Antibody substitutions against a gene transfer agent protein

The target is a gene transfer agent protein from Alphaproteobacteria: MNEHVAFFGDGERTFALTPDLIIELERKTGAGIGSLCLRFPEGNFRHAELVEIIRLSLIGGGTTPKEAAALADTYAAKRPLTEPFPIAVAVLQAVWSGTPAPTTEGQALPNG

The starting binder is an antibody Fv: VH: EVQLVQSGAEVKKPGSSVKVSCKASGGYFIFFSFSWVRQAPGQGLEWMGVIYVKDGETDYAQKFQGRVTITADESTSTAYMELSSLRSEDTAVYYCARGIWFLRDGALNYWGQGTLVTVSS VL: NFMLTQPHSVSESPGKTVTISCTRSSGSIGSYGVQWYQQRPGSAPTTVIYRNSNRPSGVPDRFSGSIDSSSNSASLTISGLKTEDEADYYCQSIDKSTNVWVFGGGTKLTVL

The site is mostly helical, with target C37, L38, P41 and E42 on one stretch and F85, V89, Q93 and W96 on another. Numbering runs sequentially along each chain, not by an antibody convention. All structures here are modeled, so every effect on binding is a prediction rather than a measurement.

Mutant 1. Heavy-chain K54, in CDR-H2, makes no lasting contact with the target. What does K54→R do? Prediction: it binds far worse in silico, and the parent sequence stays. No reliable pose emerges. The positive charge is conserved, and the contacts do not explain the loss.

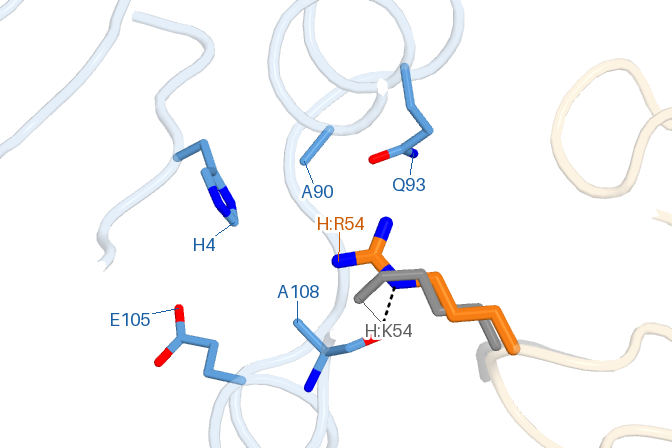
Heavy-chain K54→R, with the old side chain gray, the new one orange, and target residues including Q93 and E105 blue. Each close-up shows one of several predicted models, with close polar atoms joined by dashes; the text counts only contacts that most of the models share.

Mutant 2. Heavy-chain R98, in CDR-H3, forms a salt bridge with target E42. What follows from R98→E? Prediction: a far poorer predicted binder, which is set aside. The antibody cannot be placed with confidence, probably because like charges now repel where opposite charges paired.

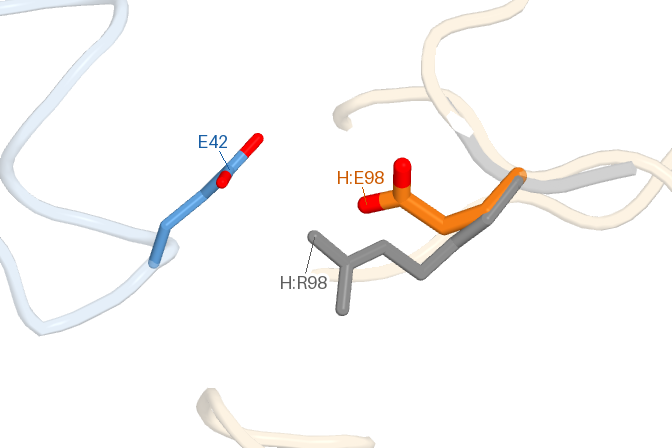
Heavy-chain R98→E, overlaid on the parent pose, with target E42.

Mutant 3. Heavy-chain Y28, in CDR-H1, rests against target F85. Does removing its hydroxyl with Y28→F matter? Prediction: modeled binding is about the same, so tyrosine stays. The phenylalanine touches target E42, G43 and F85 and makes a backbone-to-backbone hydrogen bond with P41, for no apparent net gain.

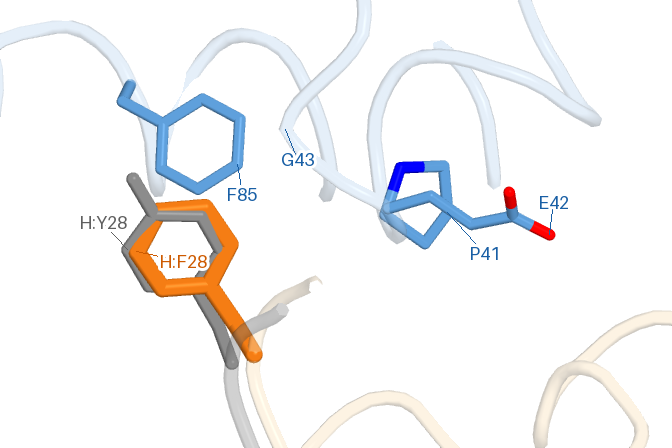
Heavy-chain Y28→F with target P41, E42, G43 and F85.

Mutant 4. Heavy-chain F31, also in CDR-H1, lies against target P41, F85, P86 and V89. What about adding a hydroxyl with F31→Y? Prediction: the mutant outperforms in silico and becomes the parent sequence. Tyrosine keeps those contacts except P86, and the backbone of heavy-chain Y28 gains a hydrogen bond to that of target P41. The loop may sit better, although that bond brings no gain in mutant 3.

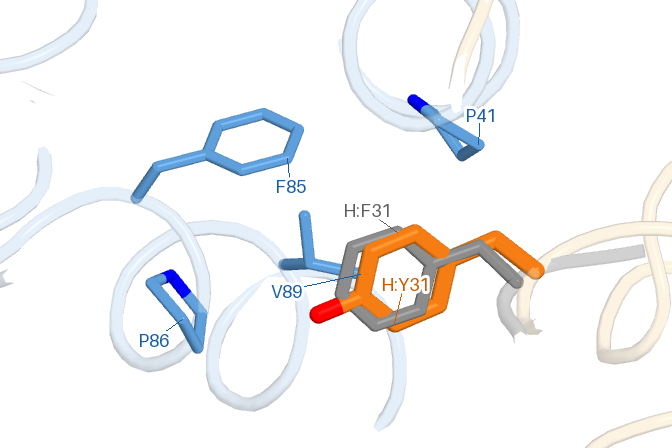
Heavy-chain F31→Y with target P41, F85, P86 and V89.

Mutant 5. Heavy-chain F102, in CDR-H3, sits among target C37, P41, L92, Q93 and W96. How does F102→N fare? Prediction: it is expected to diminish binding sharply and is dropped. No dependable pose results. A small polar amide is probably no substitute for a ring in these largely nonpolar surroundings.

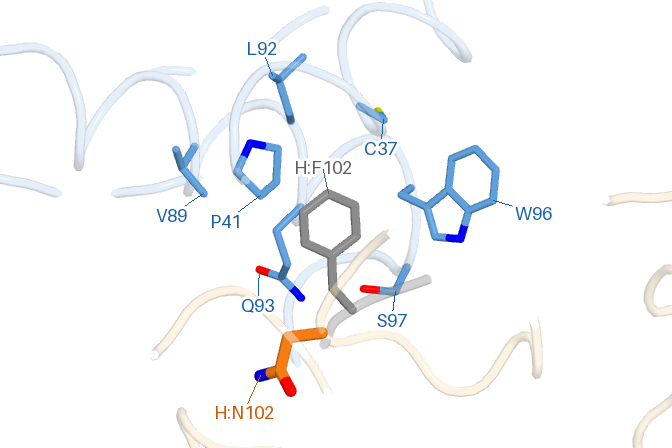
Heavy-chain F102→N, overlaid on the parent pose, with target C37, P41 and W96.

Mutant 6. What if that same pocket receives a branched hydrocarbon, through heavy-chain F102→I? Prediction: the mutant badly underperforms in silico, and phenylalanine stays. The binding pose is uncertain. Isoleucine is nonpolar, so hydrophobicity alone seems insufficient.

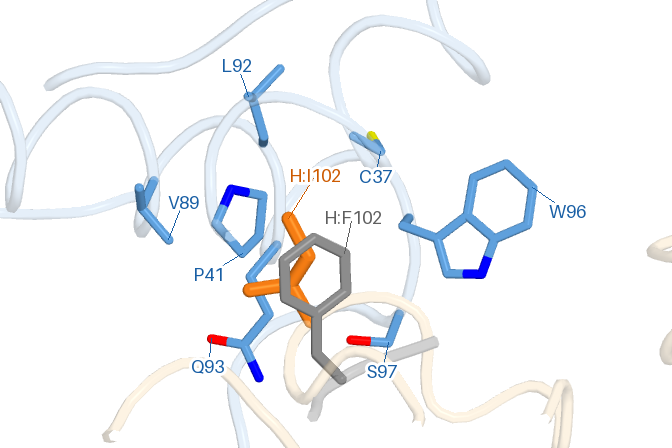
Heavy-chain F102→I with target C37, P41, Q93 and W96.

Mutant 7. And if the ring in that pocket grows, with heavy-chain F102→W? Prediction: a poorer predicted binder, also discarded. Tryptophan touches target C37, P41, V89, Q93 and W96, but the antibody shifts. Heavy-chain W101 loses target V89, and heavy-chain L103 loses its backbone hydrogen bond to target W96. The extra bulk likely displaces these neighbors.

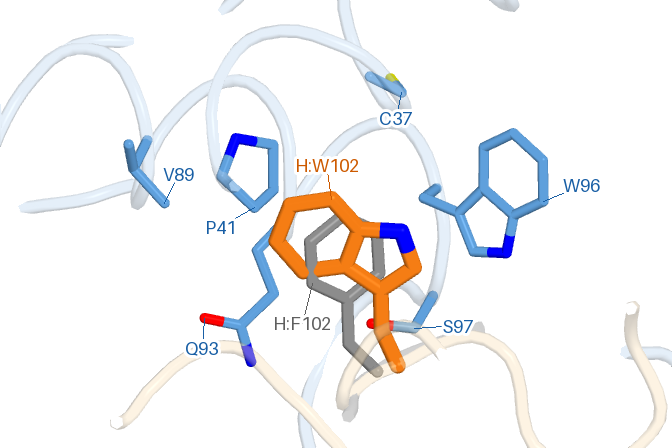
Heavy-chain F102→W, the parent overlaid on the mutant pose, with target C37, V89 and W96.

Mutant 8. Light-chain Y50, a framework residue, leans on target L38. What does Y50→N change? Prediction: computed binding holds about level, and the parent sequence stands. Asparagine has no persistent target contact, which suggests that the tyrosine's contact contributes little.

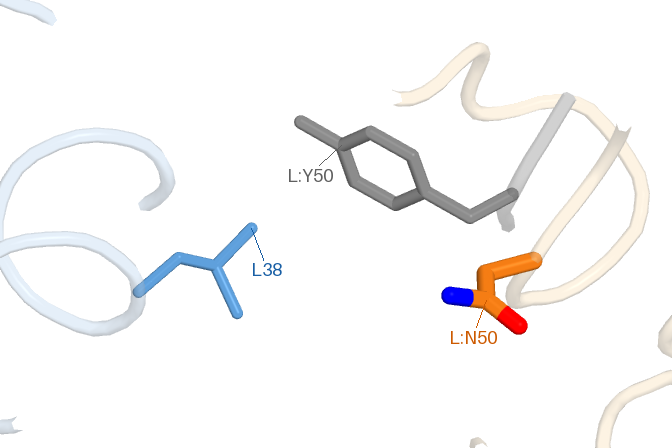
Light-chain Y50→N with target L38.

Mutant 9. Heavy-chain Y28 now touches target G43 and F85 and has its backbone bond to P41. How does Y28→F behave alongside heavy-chain Y31? Prediction: essentially unchanged in silico, so tyrosine remains. Phenylalanine preserves all these contacts, presumably because they need only the ring and backbone.

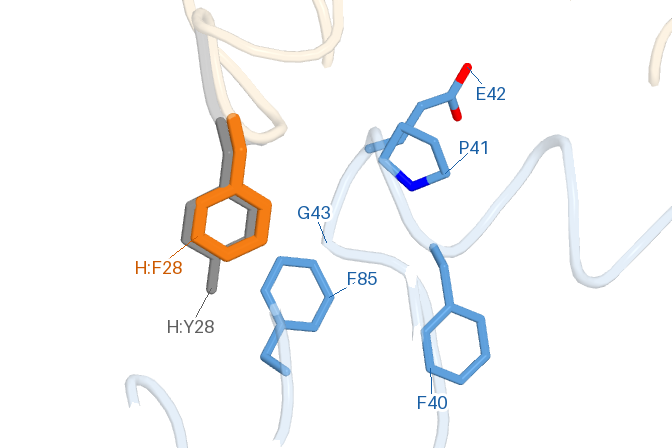
Heavy-chain Y28→F with target P41, G43 and F85.

Mutant 10. What happens if light-chain Y50→E puts a charge in place of the ring touching target L38? Prediction: modeled binding hardly moves, and the substitution is not kept. Glutamate makes no stable contact, light-chain R51 picks up target L38, and heavy-chain F102 loses target L92. This framework position appears tolerant.

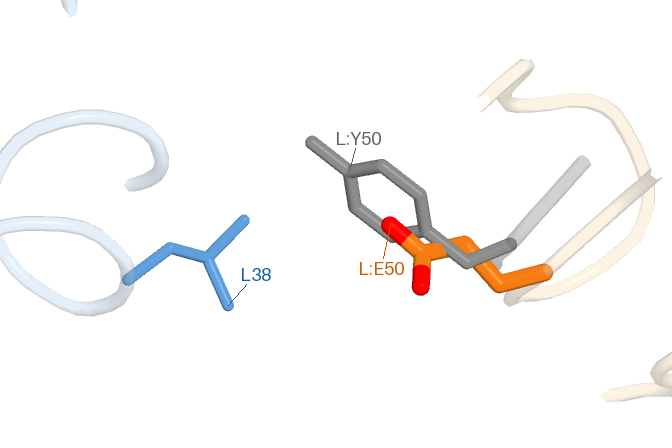
Light-chain Y50→E with target L38.

Mutant 11. Heavy-chain F102 in the parent sequence still contacts target C37, P41, L92, Q93 and W96. What comes of F102→V? Prediction: the mutant is expected to bind far worse and is left behind. No convincing pose is found. Like isoleucine, valine probably lacks the reach and flat face of the ring.

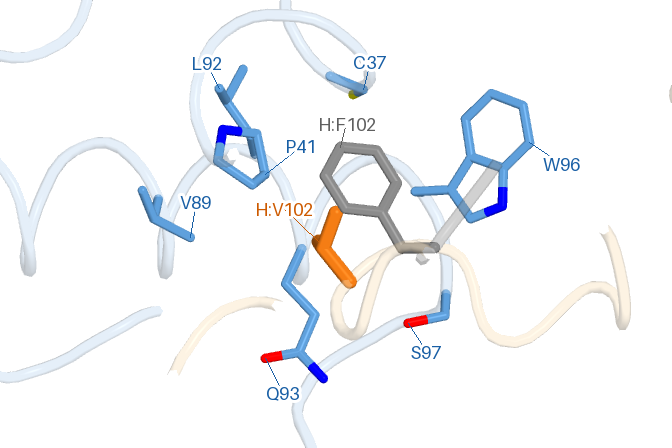
Heavy-chain F102→V with target C37, P41, L92 and W96.

Mutant 12. Heavy-chain L103, in CDR-H3, touches target W96 and hydrogen-bonds to it through the backbone. How does L103→M compare? Prediction: a better predicted binder, and the new parent sequence. Methionine contacts target C37 and L38 as well as W96, although the hydrogen bond goes and heavy-chain F102 loses target L92. The longer, flexible side chain likely covers this nonpolar patch more fully.

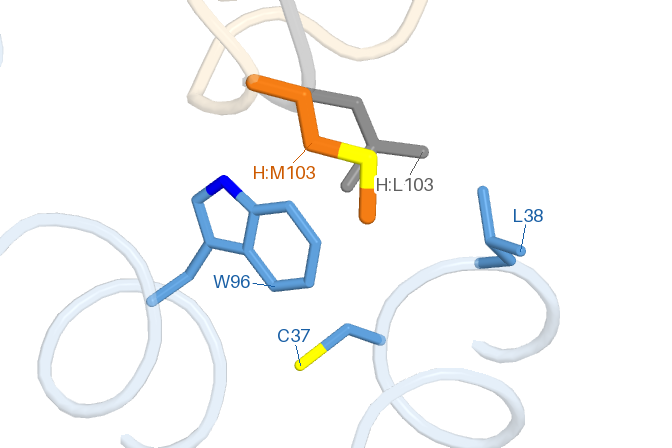
Heavy-chain L103→M with target C37, L38 and W96.

Mutant 13. Beside that methionine, heavy-chain F102 touches target C37, Q93 and W96. What does F102→W do in this setting? Prediction: it underperforms by a wide margin in silico, so phenylalanine remains. Tryptophan gains target P41 and V89 but gives up C37, and heavy-chain W101 again loses target V89. The adjacent tryptophans may compete for space.

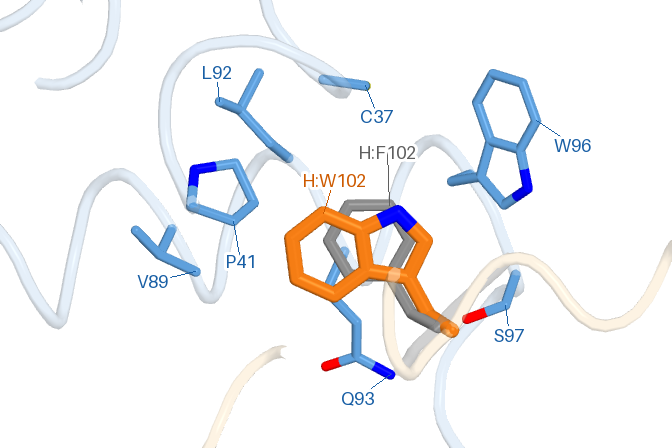
Heavy-chain F102→W with target C37, P41, V89 and W96.

Mutant 14. Heavy-chain E57, in CDR-H2, only grazes target T104. Does neutralizing it with E57→Q matter? Prediction: computed binding is much the same, and glutamate stays. Glutamine holds no consistent contact, so the charge seems unimportant at this fringe.

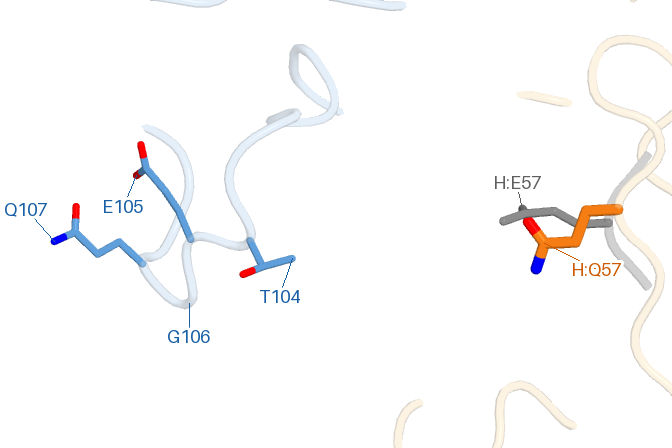
Heavy-chain E57→Q with target T104, E105, G106 and Q107.

Mutant 15. Heavy-chain I100, in CDR-H3, presses against target P41. What is the effect of I100→M? Prediction: it greatly diminishes modeled binding and is rejected. Methionine reaches target L38, P41 and E42, and heavy-chain F102 gains target P41, but the pose moves and heavy-chain W101 loses target V89. The branched isoleucine may brace the loop, which added contacts cannot make up for.

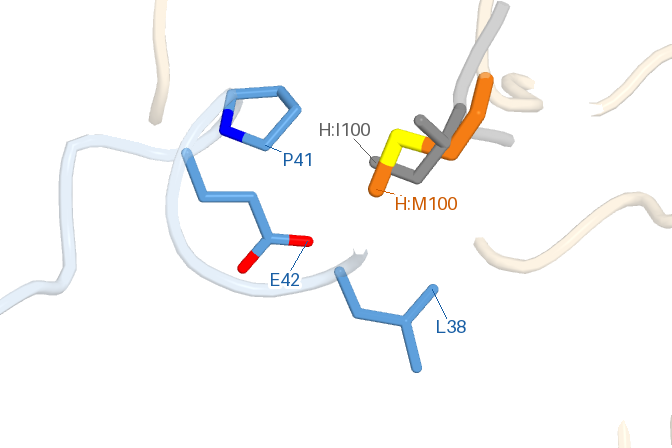
Heavy-chain I100→M with target L38, P41 and E42.

Mutant 16. Heavy-chain R98 still pairs with target E42. How does a different cation, R98→K, perform? Prediction: it is expected to boost binding and enters the parent sequence. Lysine keeps the salt bridge, while target E42 gains a contact with heavy-chain V2 and a hydrogen bond from heavy-chain N109. Heavy-chain F32 loses target P41. The smaller charged group may let neighbors close around the glutamate.

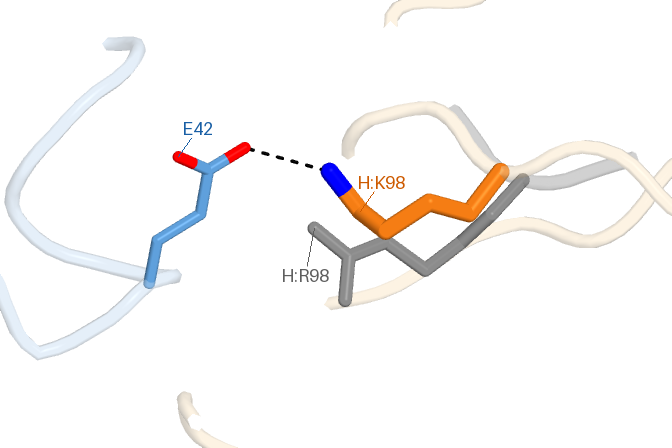
Heavy-chain R98→K with target E42.

The best design overall carries heavy-chain F31→Y/R98→K/L103→M and is predicted to bind far better than the start: VH: EVQLVQSGAEVKKPGSSVKVSCKASGGYFIYFSFSWVRQAPGQGLEWMGVIYVKDGETDYAQKFQGRVTITADESTSTAYMELSSLRSEDTAVYYCAKGIWFMRDGALNYWGQGTLVTVSS VL: NFMLTQPHSVSESPGKTVTISCTRSSGSIGSYGVQWYQQRPGSAPTTVIYRNSNRPSGVPDRFSGSIDSSSNSASLTISGLKTEDEADYYCQSIDKSTNVWVFGGGTKLTVL

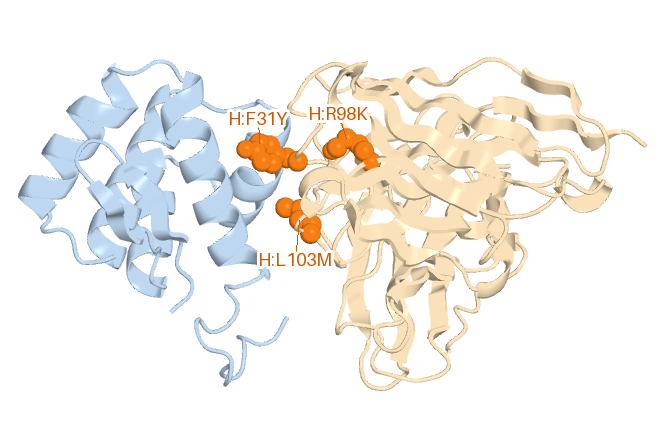
The final complex, target pale blue and binder pale orange, with side chains that differ from the start as orange spheres.

What, then, does this target want? The predictions favor an interface carried by CDR-H3 and CDR-H1. Target E42 calls for a positive charge at heavy-chain 98, with lysine ahead of arginine. The pocket around target C37, P41, Q93 and W96 prefers phenylalanine at heavy-chain 102, flanked by branched I100, W101 against target V89, and flexible M103. Near target P41 and F85, tyrosine is favored at heavy-chain 31, while either tyrosine or phenylalanine serves at 28.

Light-chain 50 and heavy-chain 57 tolerate the substitutions tried. The predictions disfavor an acid at heavy-chain 98, smaller or bulkier side chains at 102, methionine at 100 and, for unclear reasons, arginine at 54.